# Design review: an antibody Fv against a Rhizobium toxin

The target was a toxin from Rhizobium, or possibly one domain of it. Its site was a mostly helical surface where acidic side chains lay beside aromatic and aliphatic ones.

Target sequence: MKRLIFSPKATLDIDQIYDYTEEMWSSEQAESYIFAIRDHCDALIAGTARGRTINGIKPGYLALVSGSHFIVYKDDARTVTIILILHRRMNIGSHL

Starting Fv: VH: QVQLVQSGAEVKKPGESVKVSCKASGYNFTFYEMHWVRQAPGQGLEWMGWILARYGSTQYNEKFKGRVTITADKSTSTAYMELSSLRSEDTAVYYCARRKIPSMYWGQGTTVTVSS VL: DIQMTQSPSSLSASVGDRVTITCKASQNIKYSFAWYQQKPGKAPKLLISSLGFSRSGVPSRFSGSGSGTDFTLTISSLQPEDFATYFCQQSKSYPWTFGQGTKVEIK

Predicted complex (target, then binder):
């Protein structure tokens, strides 16, 4: 099974998503939302989910939808690296 | 920067009460649960309860229910833990801690010694 | 209450050794799990969340794995500053509970 790695940027993104969701909704909803992100990441290494290329991301990176966000990742022979997590309504090109 | 500063060490006798304070800075005090955890000498950590200052809601470990009261003062961003009817086995370091996934921020600890 | 069973309770190892500490929850706690390091006279510090995150400033030699009931902390190459006690914790349900701790001594 491949190793799952979160980049520093992805870690910061999750922290910010937690804060936003907790402020707008509740700590319970924030935790549930973040756990869903982790579930999708686990599905990538288990081979039960697969992202796709989308316009505006670097070649070799894939995107998987989780709720209102894209999980942007790189899938190597031994590792899946989560690069960043961005809101689906944002222009991806302005971030990459 | 998140900072939790606790009151100083206390020496108490059995039957007395102690009130430990935890002043928070560097974040919005009312938005996050403040937890209290203690550690007896040479022992593991033991969760006591929490408060969410925004609503004044609390939850206590049943082991301490009836002896522990957790409160907060929003105007000073300070949480309090009061433990009554002290016993020698209540000798411990008492910590406040703020939860934020993936983080947890701890106060420096307050030593409470209960001796006759 | 959810019991957290940690092993070993203590160990001695040399600088450069690979060290593994395990923790088992009495119920499925999914991702509501963490590893802490505590040095003498200091508050615990979060090392690794079960969300797969090391804290900023945590050396890469620390890694955590597992979800559900079985969790592992690994130190890939033990350093002198890693002398400490390590605790696991669940936050799935109240009361929060901690493992009894693993004291790591450097020879």
């Amino acid at each position: 099974m491949k190793r799952l790695i979160f980049s520093p940027k992805a870690t910061l993104d999750i922290d910010q998503i937690y804060d936003y969701t907790e402020e707008m909704w509740s700590s319970e909803q924030a935790e549930s939302y973040i756990f869903a992100i982790r579930d999708h990441c686990d599905a990538l290494i288990a081979g039960t989910a697969r992202g796709r290329t989308i316009n505006g991301i670097k070649p070799g990176y894939l995107a998987l939808v989780s709720g209102s966000h894209f999980i942007v990742y790189k899938d190597d022979a031994r590792t899946v690296t989560i690069i960043l997590i961005l809101h689906r309504r944002m222009n991806i090109g302005s971030h990459l | 920067q998140v900072q939790l500063v606790q009151s100083g060490a206390e020496v108490k006798k059995p039957g007395e009460s102690v009130k430990v304070s935890c002043k928070a800075s560097g974040y919005n005090f009312t938005f996050y649960e403040m937890h209290w955890v203690r550690q007896a000498p040479g022992q593991g950590l033991e969760w006591m309860g929490w408060i969410l200052a925004r609503y004044g809601s609390t939850q206590y470990n049943e082991k301490f229910k009836g002896r522990v009261t957790i409160t907060a003062d929003k105007s000073t961003s300070t949480a309090y833990m009061e433990l009554s009817s002290l016993r020698s086995e209540d000798t411990a370091v008492y910590y406040c801690a703020r939860r934020k996934i993936p983080s947890m921020y701890w106060g420096q600890g307050t030593t409470v010694t209960v001796s006759s | 209450d959810i019991q957290m069973t940690q092993s070993p309770s203590s160990l001695s190892a040399s600088v450069g050794d690979r060290v593994t500490i395990t923790c088992k929850a009495s119920q499925n706690i999914k991702y509501s799990f963490a590893w802490y390091q505590q040095k003498p006279g200091k508050a615990p510090k979060l090392l690794i969340s079960s969300l797969g995150f090391s804290r900023s400033g945590v050396p890469s030699r620390f890694s955590g794995s597992g979800s559900g009931t079985d969790f592992t902390l690994t130190i890939s190459s033990l350093q002198p500053e890693d002398f400490a006690t390590y605790f696991c914790q669940q936050s799935k349900s109240y009361p929060w509970t901690f493992g009894q701790g693993t004291k790591v001594e450097i020879k």

Binder residues are marked HC (heavy chain) or LC (light chain), and unmarked residues belong to the toxin. Numbering is sequential along each chain and follows no antibody scheme. All structures and binding effects came from computation, not measurement.

In the starting model, the HC faced Asp15, Tyr18, Asp19, Glu22, Glu23 and Glu31. The LC covered Ile34, Phe35, Arg38, Asp39 and Asp42, along with a patch formed by Thr11, Ile14 and the strand residue Phe6. Each candidate was built from the working design, meaning the best so far, and compared with it.

## HC I101M and LC L51R

HC Ile101, in CDR-H3, rested against Tyr18 and Glu31. LC Leu51, in CDR-L2, lay against Ile34, Phe35 and Arg38 and made a backbone hydrogen bond to Arg38. Carrying methionine and arginine in their places, the binder was predicted to bind worse than the starting design.

The candidate could not be placed reliably on the toxin. Arginine probably suited neither the hydrophobic patch nor the positive Arg38, although the methionine may also have contributed.

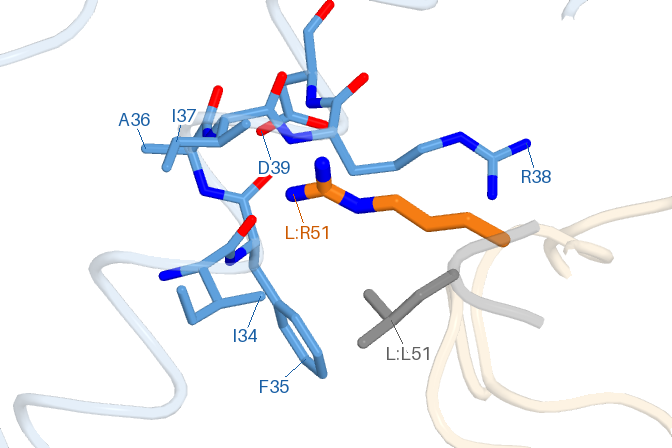
LC L51R laid onto the earlier pose near Ile34, Phe35 and Arg38, with the old side chain gray, the new one orange and toxin residues blue. Each close-up shows one of several predicted models, with close polar atoms joined by dashes; the text goes by what most predictions agree on, which may be fewer bonds.

## HC Y32F

This edit removed the hydroxyl from HC Tyr32, a CDR-H1 residue that hydrogen-bonded to Asp19 and leaned on Glu22. The predicted affinity conferred by phenylalanine roughly equaled that of the working design, which stayed unchanged.

The ring still met Glu22, but the bond to Asp19 was gone, suggesting that it had added little.

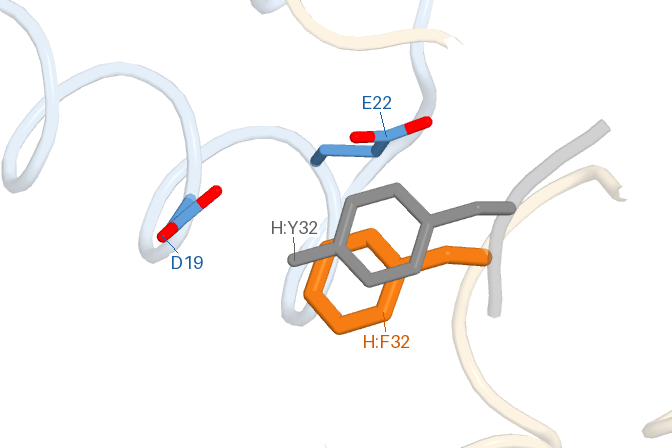
HC Y32F beside toxin Asp19 and Glu22.

## LC S32R

LC Ser32, in CDR-L1, only grazed Glu31 and Phe35. Following its replacement with arginine, the toxin was expected to be bound less well than by the working design.

No dependable pose emerged. Although arginine could in principle pair with Glu31, the position may have had too little room for so long a side chain.

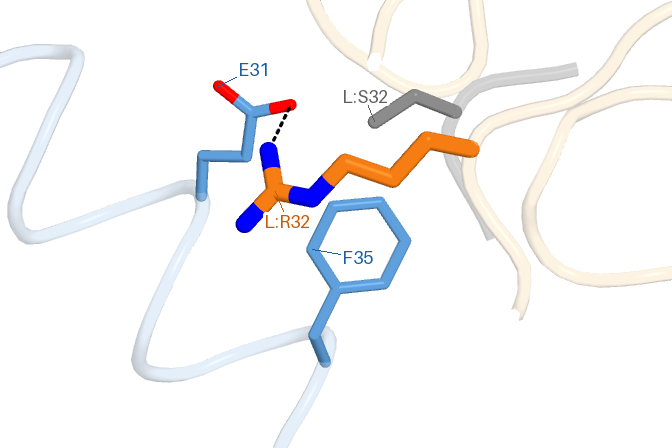
LC S32R beside toxin Glu31 and Phe35.

## LC L51D and LC G52W

Aspartate replaced LC Leu51 against Ile34, Phe35 and Arg38, while tryptophan replaced LC Gly52, which had brushed Phe6 and Arg38. Carrying both, the binder was modelled as binding worse than the working design.

Its placement was uncertain. A charge on the hydrophobic patch or a bulky ring in place of glycine could each have disrupted CDR-L2.

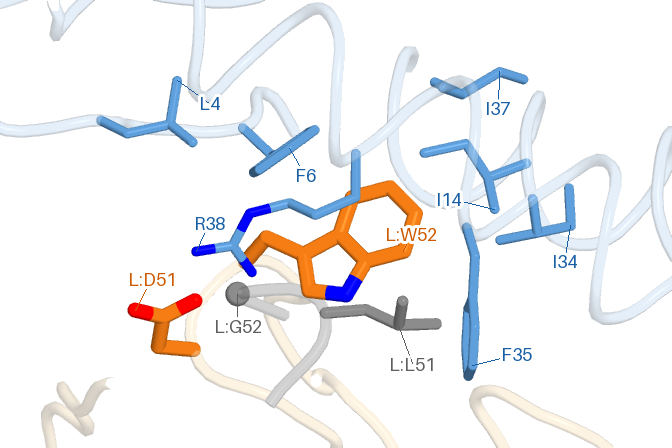
LC L51D and LC G52W laid onto the earlier pose near Phe6, Ile34, Phe35 and Arg38.

## HC I101M and LC Y31K

HC Ile101, against Tyr18 and Glu31, again became methionine. Lysine replaced LC Tyr31, which lay across Phe35, Arg38 and Asp39 and hydrogen-bonded to Asp39 and Asp42. The computed affinity conferred by the pair trailed that of the working design.

There was no trustworthy pose to inspect. Lysine offered a complementary charge for the aspartates but presumably could not replace the ring's broad contact. The methionine's share remained unknown.

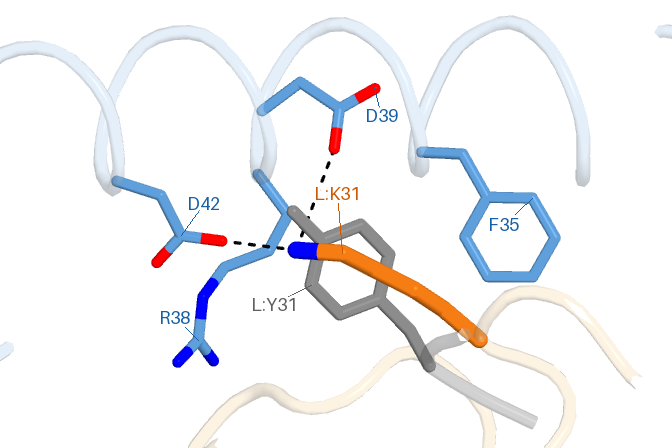
LC Y31K among toxin Phe35, Arg38, Asp39 and Asp42.

## LC Y31V and LC L51R

LC Tyr31 and LC Leu51 both touched Phe35 and Arg38, with the tyrosine also bonding to Asp39 and Asp42 and the leucine reaching Ile34. Following the edits to valine and arginine, the toxin was predicted to be bound more weakly than by the working design.

The model did not settle on a clear arrangement. Valine could not supply the tyrosine's hydrogen bonds, and arginine probably brought like charge toward Arg38, so either could have been responsible.

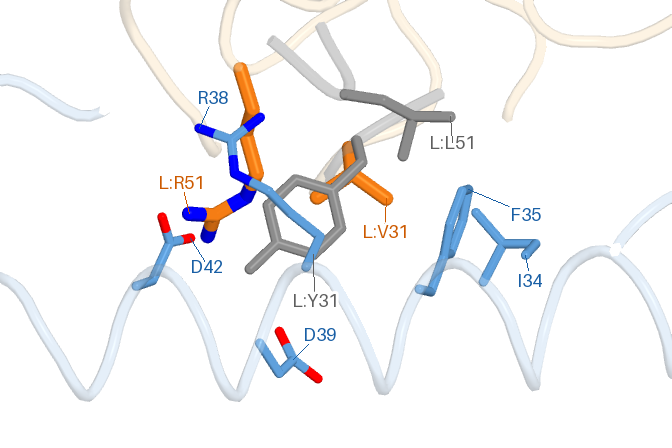
LC L51R and LC Y31V laid onto the earlier pose near Ile34, Phe35, Arg38, Asp39 and Asp42.

## LC K30R and LC S54L

LC Lys30, in CDR-L1, formed a salt bridge with Asp39, while LC Ser54, in CDR-L2, had no lasting contact with the toxin. Carrying arginine and leucine there, the binder was predicted to bind better than the working design, and both edits were carried forward.

LC Arg30 kept the salt bridge and also lay against Phe35, as its flat guanidinium group is suited to do. LC Leu54 made no steady contact. Elsewhere, HC Ile101 reached Ile34, and LC Ser50 lost a backbone hydrogen bond to Arg38. The arginine offered a plausible explanation, but neither edit was tested alone.

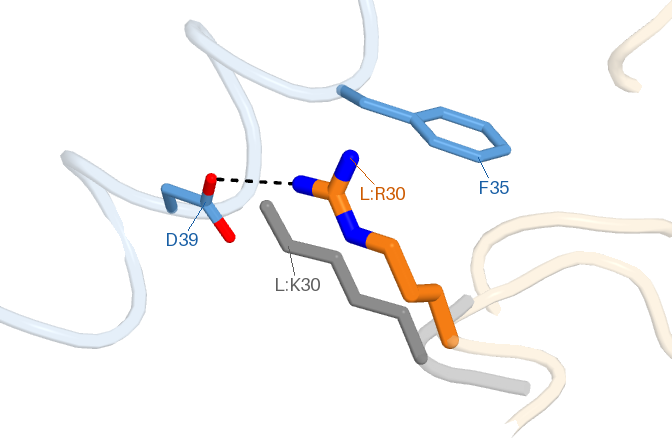
LC K30R beside toxin Phe35 and Asp39.

## HC S103N and LC S32F

HC Ser103, in CDR-H3, had no consistent toxin contact, and LC Ser32 lightly touched Glu31 and Phe35. The predicted affinity conferred by asparagine and phenylalanine fell far below that of the working design.

No reliable complex was obtained. As with the earlier arginine, crowding at LC position 32 was a reasonable inference, although the asparagine might also have disturbed CDR-H3.

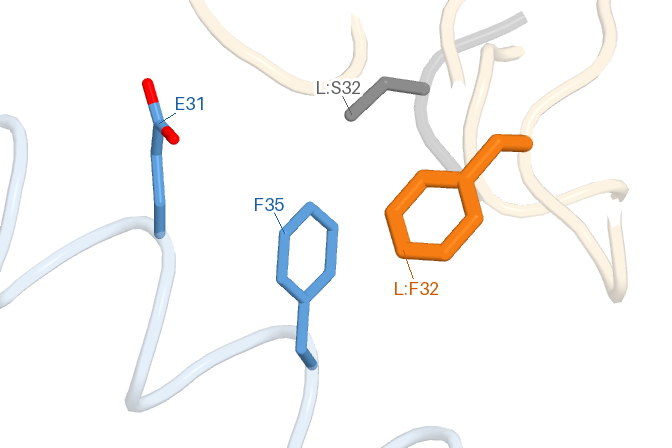
LC S32F beside toxin Glu31 and Phe35.

## HC I101V and LC S32K

Valine shortened HC Ile101, which by then touched Tyr18, Glu31 and Ile34, and lysine lengthened LC Ser32 at the edge of Glu31 and Phe35. Following these edits, the toxin was expected to be bound far worse than by the working design.

The pose was again unresolved. The result fitted a shortage of space at LC position 32, perhaps compounded by reduced packing from the valine.

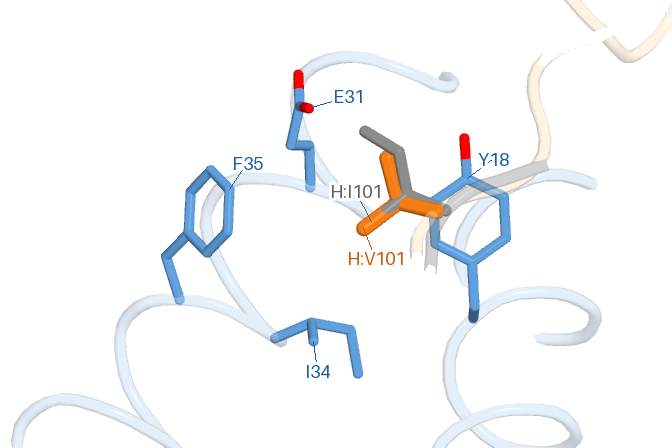
HC I101V among toxin Tyr18, Glu31, Ile34 and Phe35.

## HC R99S

HC Arg99, in CDR-H3, formed a salt bridge with Glu31. Carrying serine instead, the binder was computed to bind much like the working design, so the arginine stayed.

The serine made no steady contact. HC Lys100 lost its salt bridge to Asp15, HC Ile101 left Ile34, and LC Tyr31 stopped packing against Asp39. A new salt bridge from LC Arg55 to Asp15 may have offset these losses.

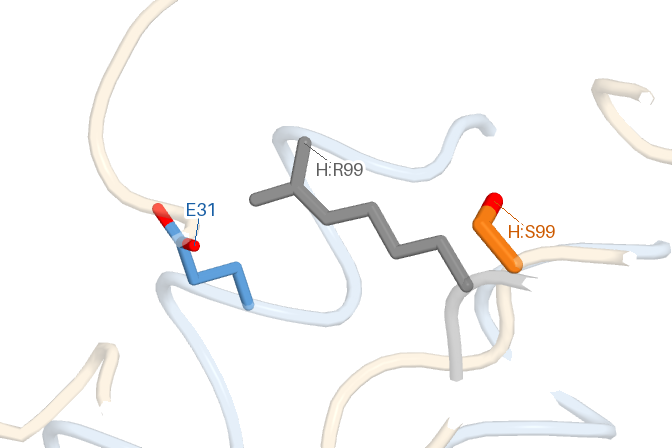
HC R99S beside toxin Glu31.

## HC Y32H

In the working design, HC Tyr32 simply rested on Glu22. The modelled affinity conferred by histidine exceeded that of the working design, and the edit was adopted.

HC His32 touched Asp19, Glu22 and Glu23 and hydrogen-bonded to both glutamates. HC Arg98 gained a salt bridge with Asp19, HC Lys100 bonded to the backbone of Asp15, and HC Ile101 met Phe35, though LC Tyr31 lost its packing against Asp39. The compact polar ring probably engaged this acidic cluster more fully than tyrosine or phenylalanine had.

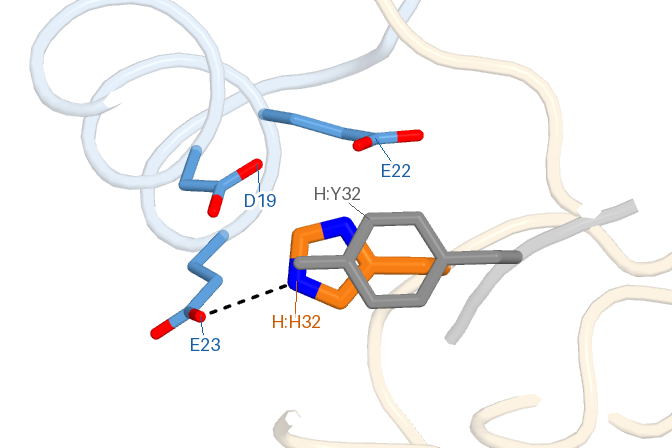
HC Y32H among toxin Asp19, Glu22 and Glu23.

## HC I101Q and LC S32D

At this stage HC Ile101 lay against Tyr18, Glu31 and Phe35, and LC Ser32 hydrogen-bonded to Glu31. Following the edits to glutamine and aspartate, the toxin was predicted to be bound far more weakly than by the working design.

HC Gln101 kept Tyr18 and bonded to Glu31 but lost Phe35. LC Asp32 touched Phe35 and put its negative charge close to Glu31. LC Tyr31 regained its packing against Asp39, while CDR-H1 lost contacts with Asp19, Glu22 and Glu23. Charge repulsion and the loss of a hydrophobic side chain were both plausible causes.

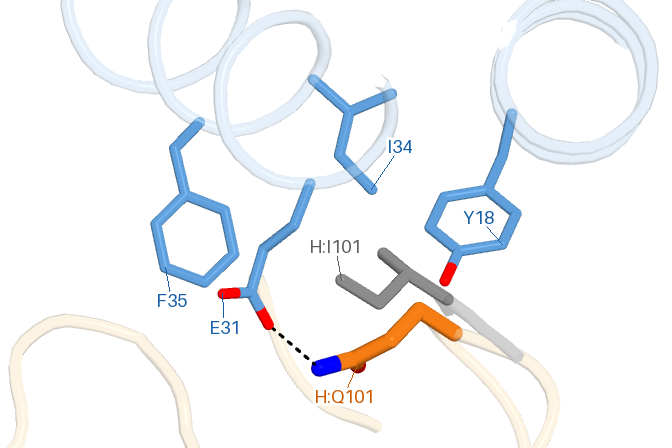
HC I101Q among toxin Tyr18, Glu31, Ile34 and Phe35.

## LC R30Y and LC S91G

LC Arg30 paired with Asp39 and lay on Phe35, while LC Ser91, in CDR-L3, only skimmed Glu31. Carrying tyrosine and glycine, the binder was expected to bind worse than the working design.

LC Tyr30 held no steady contact, and LC Gly91 remained marginal. Losing the arginine's interactions was the likeliest cost, though glycine may also have loosened its loop.

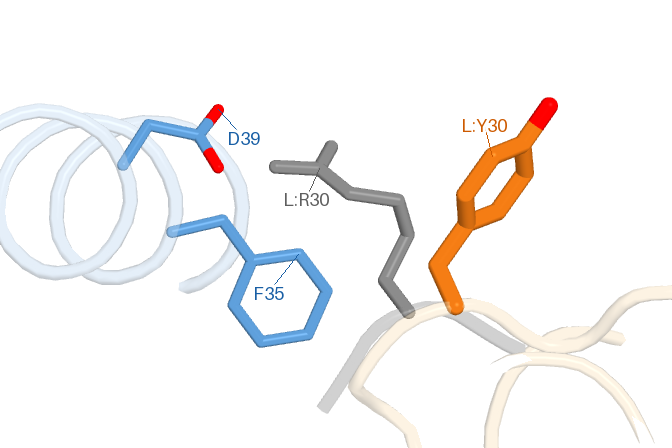
LC R30Y beside toxin Phe35 and Asp39.

## HC R54N and LC F53W

HC Arg54, in CDR-H2, hydrogen-bonded to the backbone of Glu23, and LC Phe53, in CDR-L2, sat on Phe6, Thr11 and Ile14. The predicted affinity conferred by asparagine and tryptophan trailed that of the working design.

HC Asn54 had no stable contact, and LC Trp53 merely brushed Phe6 and Thr11. The asparagine may have been too short and the tryptophan too large, but their effects were not separated.

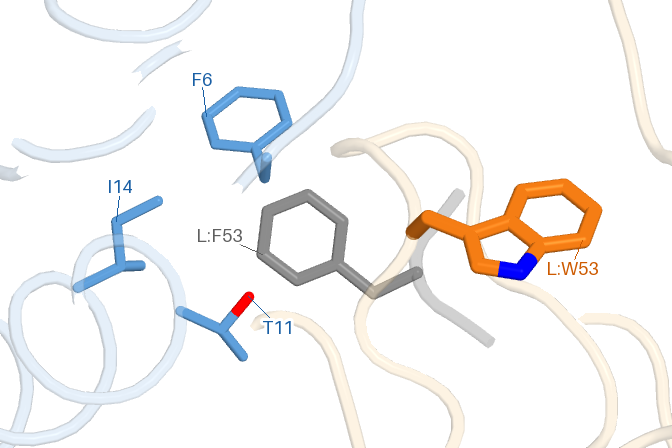
LC F53W near toxin Phe6, Thr11 and Ile14.

## HC F31H

HC Phe31, in CDR-H1, rested against Glu23. Following its replacement with histidine, the toxin was computed to be bound less well than by the working design.

HC His31 still touched Glu23, while HC Lys100 lost its hydrogen bond to the backbone of Asp15. These small contact changes did not clearly explain the result.

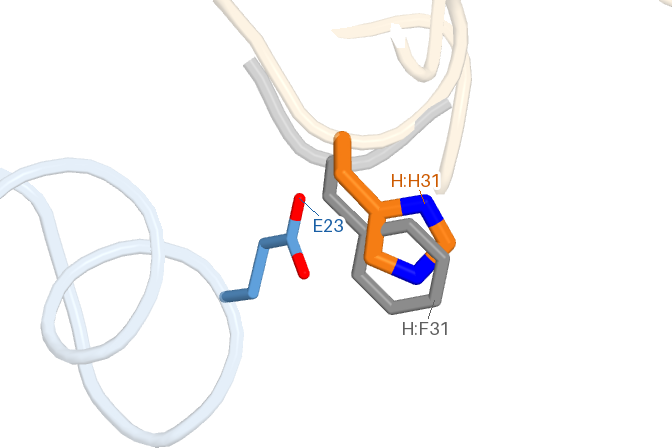
HC F31H beside toxin Glu23.

## HC P102S and LC F53L

HC Pro102, in CDR-H3, lay against Ile14 and Asp15, and LC Phe53 covered Phe6, Thr11 and Ile14. Carrying serine and leucine, the binder was predicted to bind far better than the working design, and it took that design's place.

HC Ser102 hydrogen-bonded to Glu31, and LC Leu53 kept the phenylalanine's partners. HC Arg99 gained a hydrogen bond to Tyr18, and LC Arg55 formed a salt bridge with Asp15. HC Lys100 gave up its polar bonds to Asp15 and its packing against Tyr18. Removing proline may have let CDR-H3 resettle, and leucine may have fitted its patch more easily, but the gain could only be assigned to the pair.

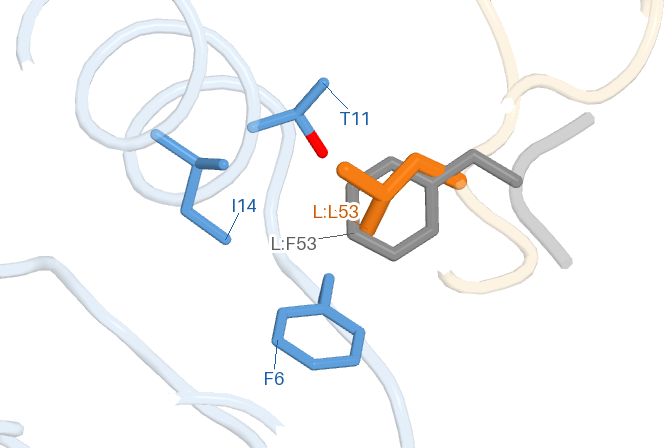
LC F53L near toxin Phe6, Thr11 and Ile14.

## HC H32R and LC L54K

HC His32 touched Asp19 and Glu23 and hydrogen-bonded to Glu22 and Glu23, while LC Leu54 just reached Thr11. The computed affinity conferred by arginine and lysine about matched that of the working design, and neither edit was kept.

HC Arg32 formed salt bridges with Asp19, Glu22 and Glu23, and LC Lys54 stayed peripheral. HC Lys100 regained its bridge to Asp15, and HC Ile101 made a backbone hydrogen bond to Tyr18, but HC Arg98 lost its bridge to Asp19. That loss and the cost of removing water from charged groups may have cancelled the gains.

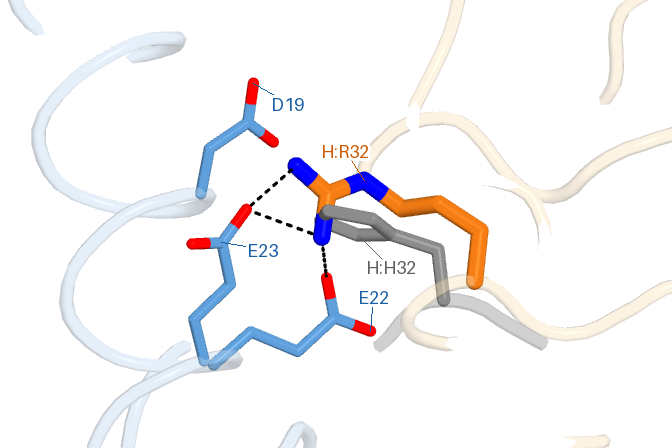
HC H32R among toxin Asp19, Glu22 and Glu23.

## The design with HC Y32H, HC P102S, LC K30R, LC F53L and LC S54L

The best design overall combined these edits. It was predicted to bind far better than the starting Fv, and its interface was modelled with confidence.

Final Fv: VH: QVQLVQSGAEVKKPGESVKVSCKASGYNFTFHEMHWVRQAPGQGLEWMGWILARYGSTQYNEKFKGRVTITADKSTSTAYMELSSLRSEDTAVYYCARRKISSMYWGQGTTVTVSS VL: DIQMTQSPSSLSASVGDRVTITCKASQNIRYSFAWYQQKPGKAPKLLISSLGLLRSGVPSRFSGSGSGTDFTLTISSLQPEDFATYFCQQSKSYPWTFGQGTKVEIK

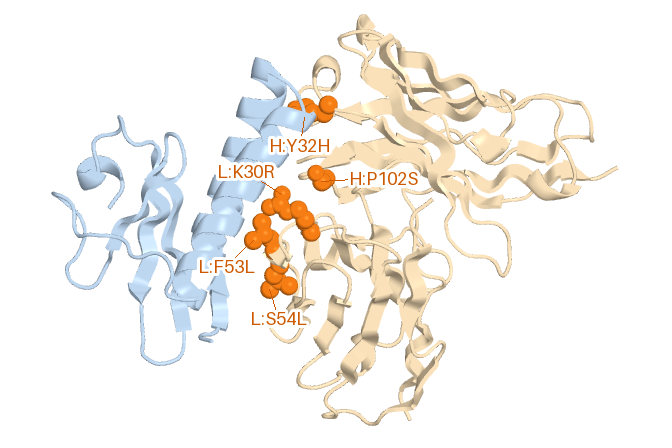
The whole final complex, with the toxin pale blue, the binder pale orange and side chains that differ from the start as orange spheres.

## What the predictions favored

Along the acidic helix, the predictions favored hydrogen-bond donors and positive side chains. Histidine or arginine suited HC position 32, facing Asp19, Glu22 and Glu23, while phenylalanine was preferred to histidine at HC position 31. In the final model, HC Arg98 and HC Lys100 paired with Asp19, LC Arg55 paired with Asp15, and HC Arg54 reached the backbone of Glu23. Additional salt bridges did not necessarily raise predicted affinity.

Around Ile34 and Phe35, the favored design kept hydrophobic HC Ile101 and LC Leu51, with LC Tyr31 and LC Arg30 combining packing with polar bonds to Asp39. Leucine at LC position 53, on Phe6, Thr11 and Ile14, was favored together with a serine at HC position 102 that bonded to Glu31.

The predictions argued for keeping LC position 32 small and neutral. They also disfavored candidates with a charge at LC position 51, tryptophan at LC position 52 or 53, or replacements for LC Arg30, LC Tyr31 or HC Ile101, although those cautions rested on paired edits.